Substitutions in a minibinder against an Aeromonas DUF4760 domain-containing protein

The binder covers a largely helical surface of a DUF4760 domain-containing protein from Aeromonas, where a run of hydrophobic side chains is bordered by charged and polar residues and an adjoining loop. All structures and outcomes described here are computed predictions, with no experimental affinity measurements behind them.

Target sequence: MPYDLFAPSLVFYGVVSGIGAFFGSYLKRSGDYKAQIENTDTLRKIELKVDELFNKKERYELLISEKIEVYAQLISDIHATFAIGQHAYVIEEIERNVVFEKANKAVLIQRMYFPELKLVTERLFDSVVNYSALYSFCFGETRGYDEIQTRKDFSTFEKEIMSVCDNAIDELKEYISNNINVTIP

Starting sequence of the 92-residue minibinder: MELNEEEAERKFKEVNEKIKKELGIDSSDLAAKIDFSAPPEELAERFEEYVKELQRKVKEAGLSKEKKRRFLELLMQLKRIVAYYLLSLQLS

Binder helix 4 supplies most of the starting interface. Its F71, L72, L75 and M76 cover the patch around target A133, L134 and F137, while its later turns reach target F125, V107 and L108. Each variant is compared with the parent sequence, meaning the best design up to that point.

The substitution I34V, in a binder loop, is strongly disfavored by the calculation. I34 has no stable contact with the target, yet the variant cannot be placed reliably. The smaller valine may weaken the binder's internal packing, but the interface contacts offer no explanation.

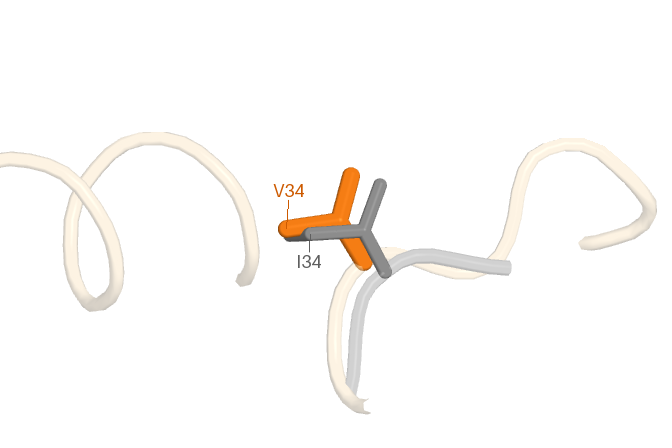
I34V is shown with the old side chain gray and the new one orange; target residues, blue in these close-ups, are too distant to appear here. The close-ups each come from a single predicted structure, whose polar contacts are dashed; the text goes by what most predictions agree on, which may be fewer bonds.

Q90E, near the end of helix 4, is also strongly disfavored. The glutamine rests against target Y26 and hydrogen-bonds to target N104, whereas glutamate yields no dependable complex. The two are similar in shape, so the added charge or the lost hydrogen-bond donor is the likely cause.

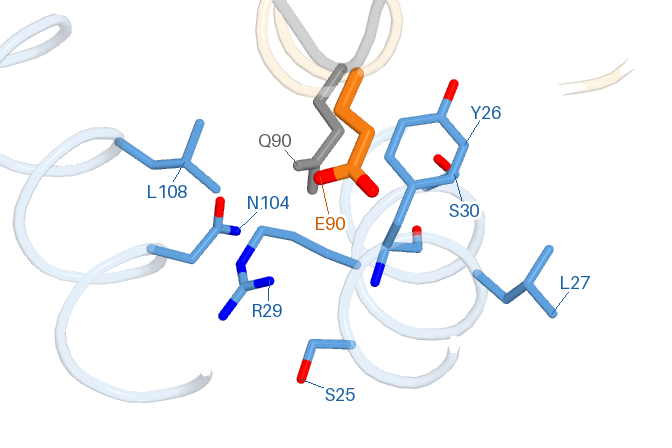
Q90E is shown among target residues including Y26, R29, N104 and L108.

The calculation favors S92Q, at the binder's C-terminus. Neither serine nor glutamine engages the target consistently, and the only new interaction brings binder E2 near the like-charged target E122. The contacts therefore do not explain the gain. S92Q joins the parent sequence.

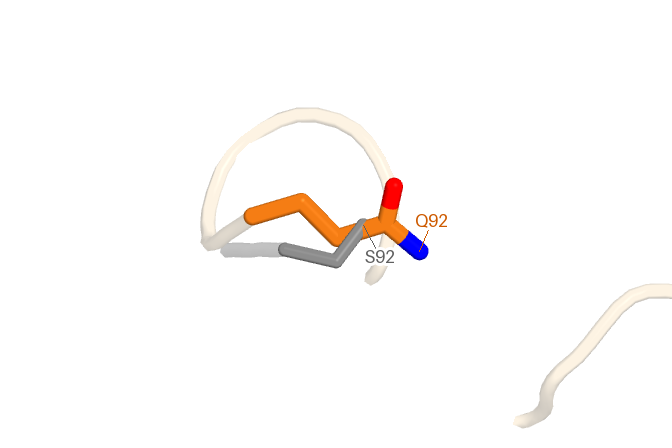
S92Q is shown with no target residue near enough to draw.

F71L, in helix 4, is strongly disfavored. Binder F71 lies against target F137, and with leucine there is no credible binding arrangement. Leucine is still hydrophobic, which suggests that the size or flat face of the aromatic ring matters here.

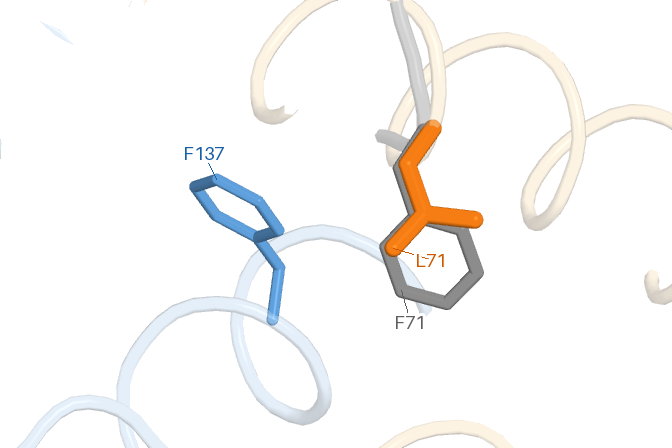
F71L is shown beside target F137.

A variant pairing E2W in the N-terminal loop with F71N is strongly disfavored by the calculation. In the parent sequence, E2 forms a salt bridge with target R111 while sitting near target E122, and F71 meets target F137. The variant has no reliable placement. Loss of the ring at position 71 could suffice, given F71L, but the two effects cannot be separated.

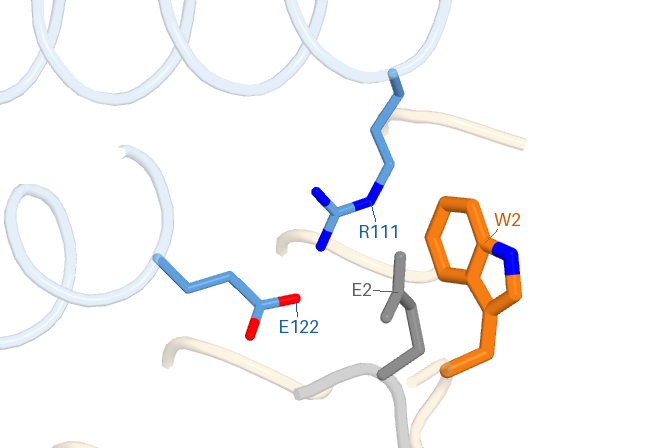
E2W is shown with target R111 and E122.

The calculation disfavors R69P, in helix 4. The arginine's salt bridge to target D153 disappears, proline makes no lasting contact in its place, and binder M1 loses its packing against target F125. Proline also lacks the backbone NH used in helical hydrogen bonding, so it may disturb the helix.

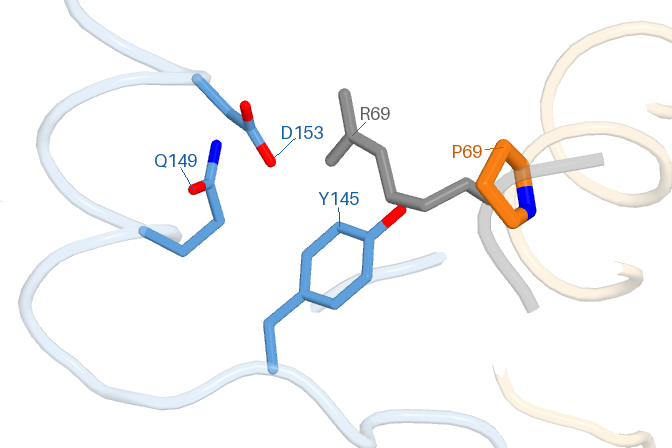
R69P is shown with target Y145, Q149 and D153.

Together, M1R at the N-terminus and R80L in helix 4 are strongly disfavored. Binder M1 lies against target E122 and F125, while binder R80 runs along target D126 and V129 and hydrogen-bonds to target N130. No trustworthy complex emerges for the variant. Swapping hydrophobic and charged character could harm either site, and neither substitution is isolated.

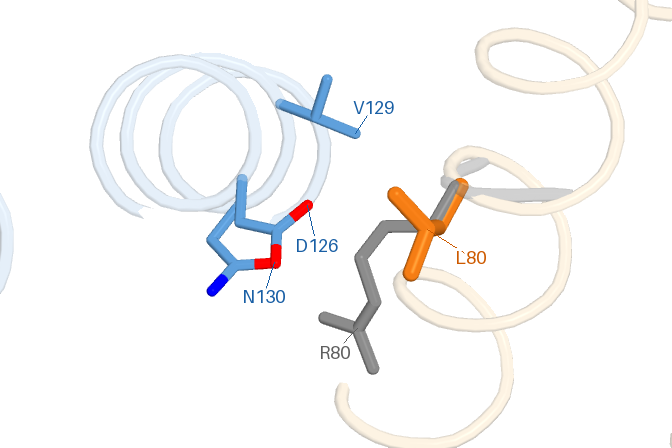
R80L is shown with target D126, V129 and N130.

L72F, in helix 4, is strongly disfavored by the calculation. Leucine contacts target L134 and F137, and phenylalanine extends that reach to target A133 and F157. However, binder K68 loses its packing with target F137, as does binder M1 with target F125. The larger ring may gain its contacts by pushing other parts of the binder out of place.

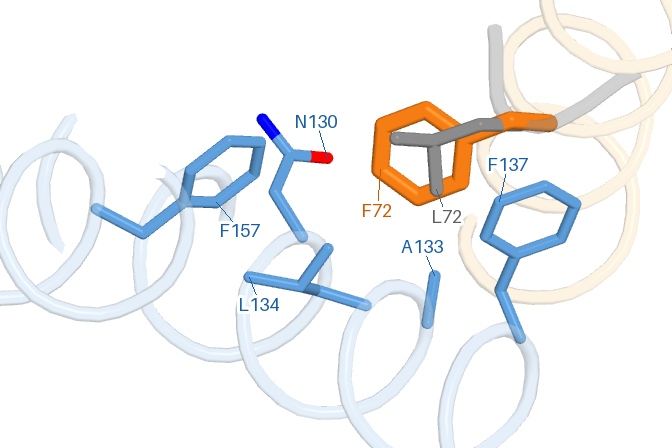
L72F is shown with target N130, A133, L134, F137 and F157.

Combining A44G in helix 3 with L72F gives a disfavored variant. F72 reaches the same target residues as before, and this time binder M76 loses contact with target F157. The penalty is smaller than for L72F alone, so glycine appears to offset part of it. The contacts do not show how, since neither residue at position 44 holds onto the target here.

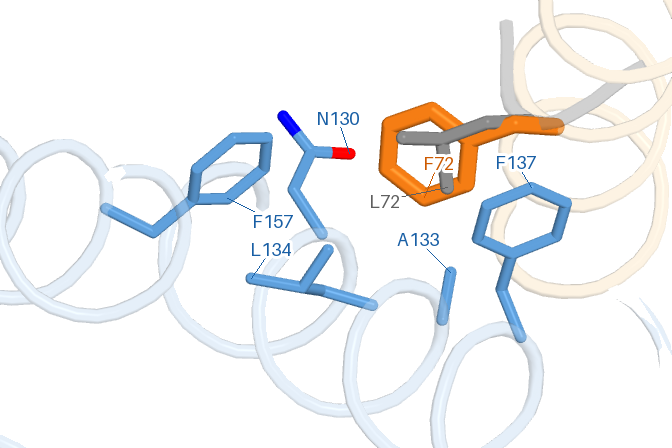
L72F, in the variant also carrying A44G, is shown with target N130, A133, L134, F137 and F157.

The calculation strongly disfavors K52N, in helix 3. Binder K52 has no persistent target partner in this parent sequence, yet asparagine leaves the binding mode unresolved. Its lower helix propensity is a possible cause, although the contacts give no direct evidence.

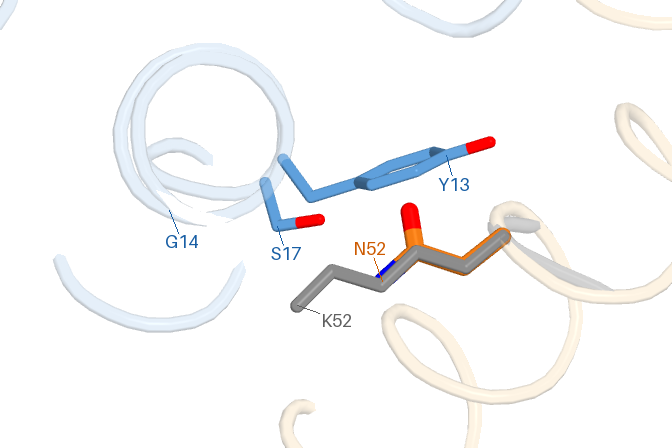
K52N is shown with target Y13, G14 and S17.

K79N, midway along helix 4, is favored by the calculation. Lysine hydrogen-bonds to target S132 and S136, whereas asparagine retains only the packing against target A133. Binder A83 gains contact with target V129, and binder M1 leaves target E122 and F125. A shorter, neutral side chain may let the helix settle better or avoid partly burying a charge. K79N is carried forward with S92Q.

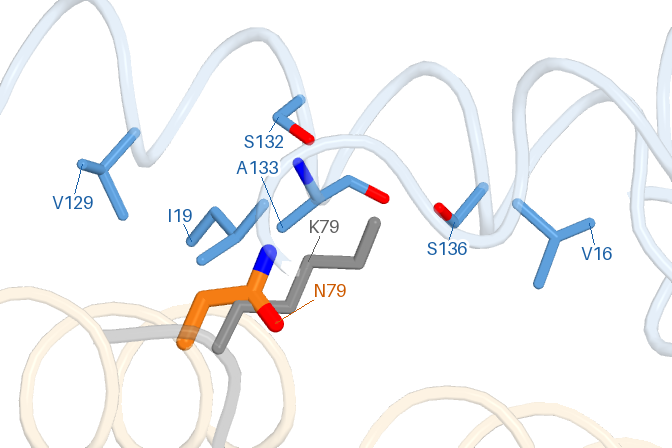
K79N is shown among target residues including V129, S132, A133 and S136.

K65Q, early in helix 4, is disfavored. Lysine lies against target Y145 and forms a salt bridge with target D146, while glutamine only grazes that loop. The salt bridge from binder R56 to target E141 also goes, although binder F71 gains contact with target T142. A positive charge at position 65 probably helps secure this end of the interface.

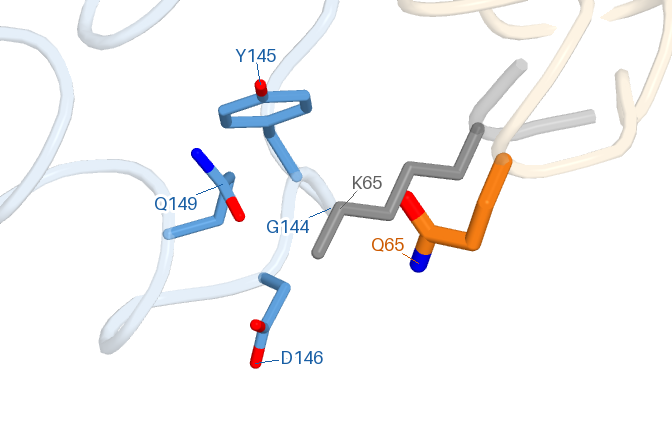
K65Q is shown with target G144, Y145, D146 and Q149.

The calculation favors the adjacent helix 4 substitutions L86F and L87V. L86 has no regular target contact, but phenylalanine reaches target F23 and L27. V87 keeps the contacts with target V107 and F125 and gives up target L108. Elsewhere, binder M1 gains a backbone hydrogen bond with target R111, and binder K52 and Y84 pack against target V16 and E122, respectively. Covering more hydrophobic surface plausibly helps, though neither substitution can be credited alone. Both enter the parent sequence.

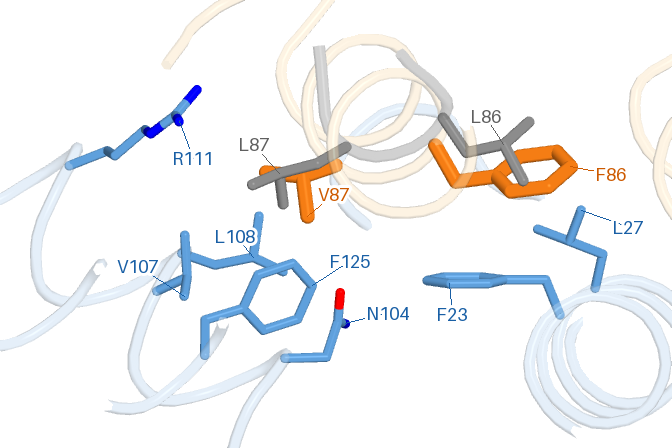
L86F and L87V are shown among target residues including F23, L27, V107, L108 and F125.

K59E in helix 3, combined with L91F in helix 4, is disfavored. Binder K59 only brushes target E141, and glutamate stays peripheral while placing a like charge nearby. F91 adds target M112 to the leucine's contacts with target L108 and R111. Meanwhile, binder K52 leaves target V16, and binder Q55 loses its contact with target G140 and its hydrogen bond to the backbone of target T142. Either substitution could be loosening helix 3's hold.

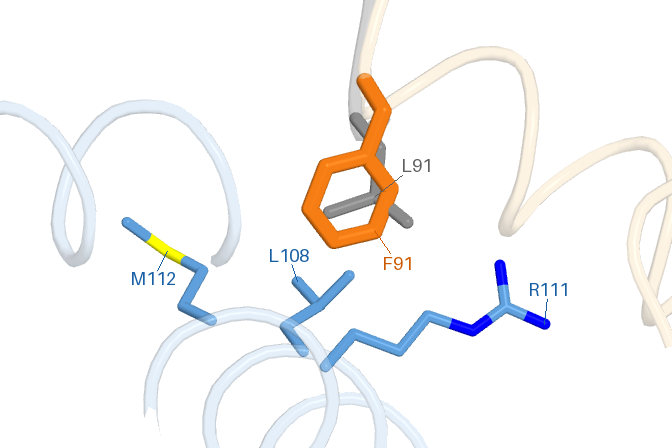
L91F is shown with target L108, R111 and M112.

R80K is neither favored nor disfavored by the calculation. Lysine trades the arginine's packing against target D126 and V129, and its hydrogen bond to target N130, for a salt bridge with D126. Binder K59 also comes near the like-charged target R143. The exchange appears roughly even, and the parent sequence keeps R80.

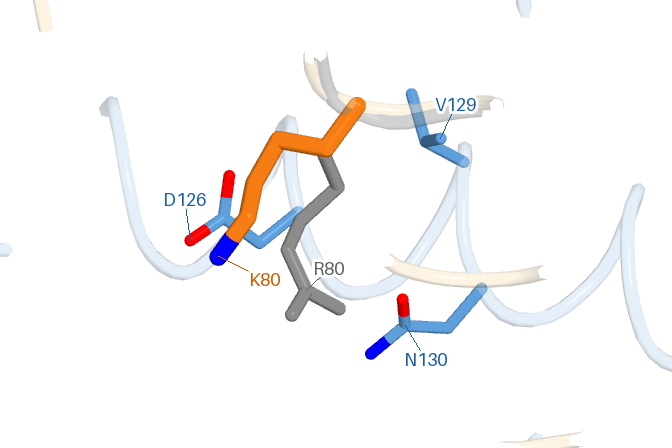
R80K is shown with target D126, V129 and N130.

At the same position, R80V is strongly disfavored. Where arginine spans target D126, V129 and N130, valine gives no convincing complex. Taken with the tolerated lysine and the disfavored variant containing R80L, this suggests a need for a long, positively charged side chain.

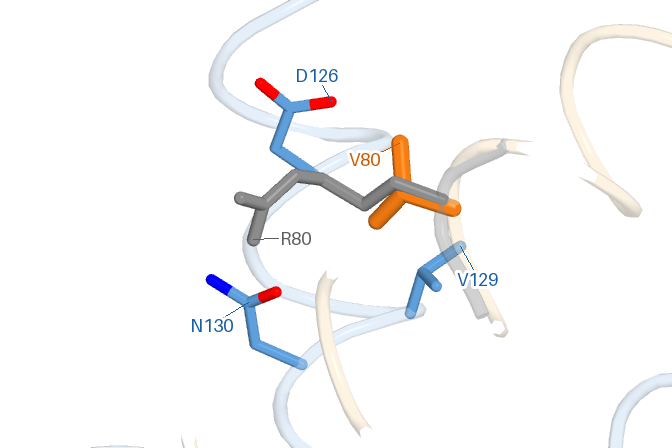
R80V is shown with target D126, V129 and N130.

The calculation rates Y84R, in helix 4, about level with the parent sequence. Tyrosine packs against target E122, F125 and D126 and hydrogen-bonds to D126 and the E122 backbone. Arginine instead forms a salt bridge with target D126. Binder M1 shifts from target R111 to target V107, E122 and F125, and binder K52 loses target V16. The new interactions may compensate for the lost ring, and Y84 is retained.

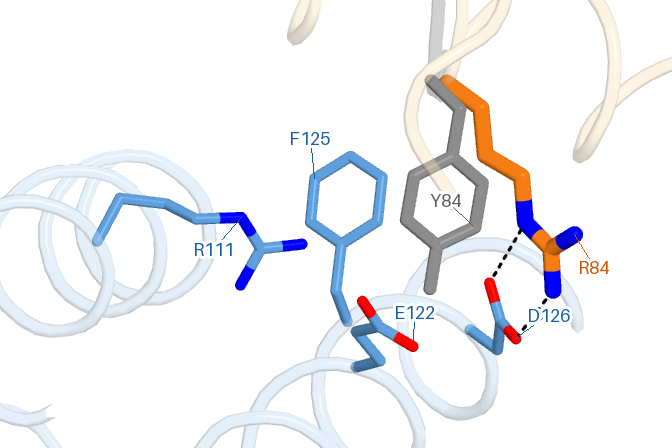
Y84R is shown with target R111, E122, F125 and D126.

The best design overall carries K79N, L86F, L87V and S92Q. The calculation strongly favors it over the starting design and predicts its interface with confidence.

Final sequence: MELNEEEAERKFKEVNEKIKKELGIDSSDLAAKIDFSAPPEELAERFEEYVKELQRKVKEAGLSKEKKRRFLELLMQLNRIVAYYFVSLQLQ

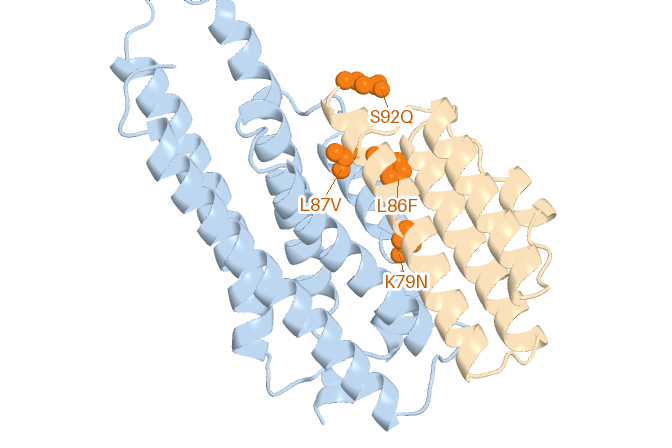
The final complex is shown with the target pale blue, the binder pale orange and the side chains changed by K79N, L86F, L87V and S92Q as orange spheres.

The predictions favor a binder that lays a hydrophobic helical face along this target. Around target A133, L134 and F137, they prefer an aromatic ring at binder position 71 and leucine over phenylalanine at 72, alongside the untested L75 and M76. A short, neutral asparagine is preferred to lysine at 79. Binder F86 and V87 are favored as a pair, covering target F23, L27, V107 and F125. In the final model, helix 3 adds hydrogen bonds from binder E48 to target S17 and from binder Q55 to target T142.

Along the polar margins, the predictions favor positive side chains at binder positions 65 and 80, facing target D146 and D126, and a neutral amide at 90 beside target N104. Position 84 accepts tyrosine or arginine, both of which engage target D126. The substitutions to avoid are proline at 69, a short hydrophobic residue at 80, an acid at 90 and any loss of the ring at 71. Binder I34 and K52 are also best retained, since changing them is strongly disfavored even when they have no stable target contact. Extra bulk that adds local contacts, as at 72, does not by itself improve predicted binding.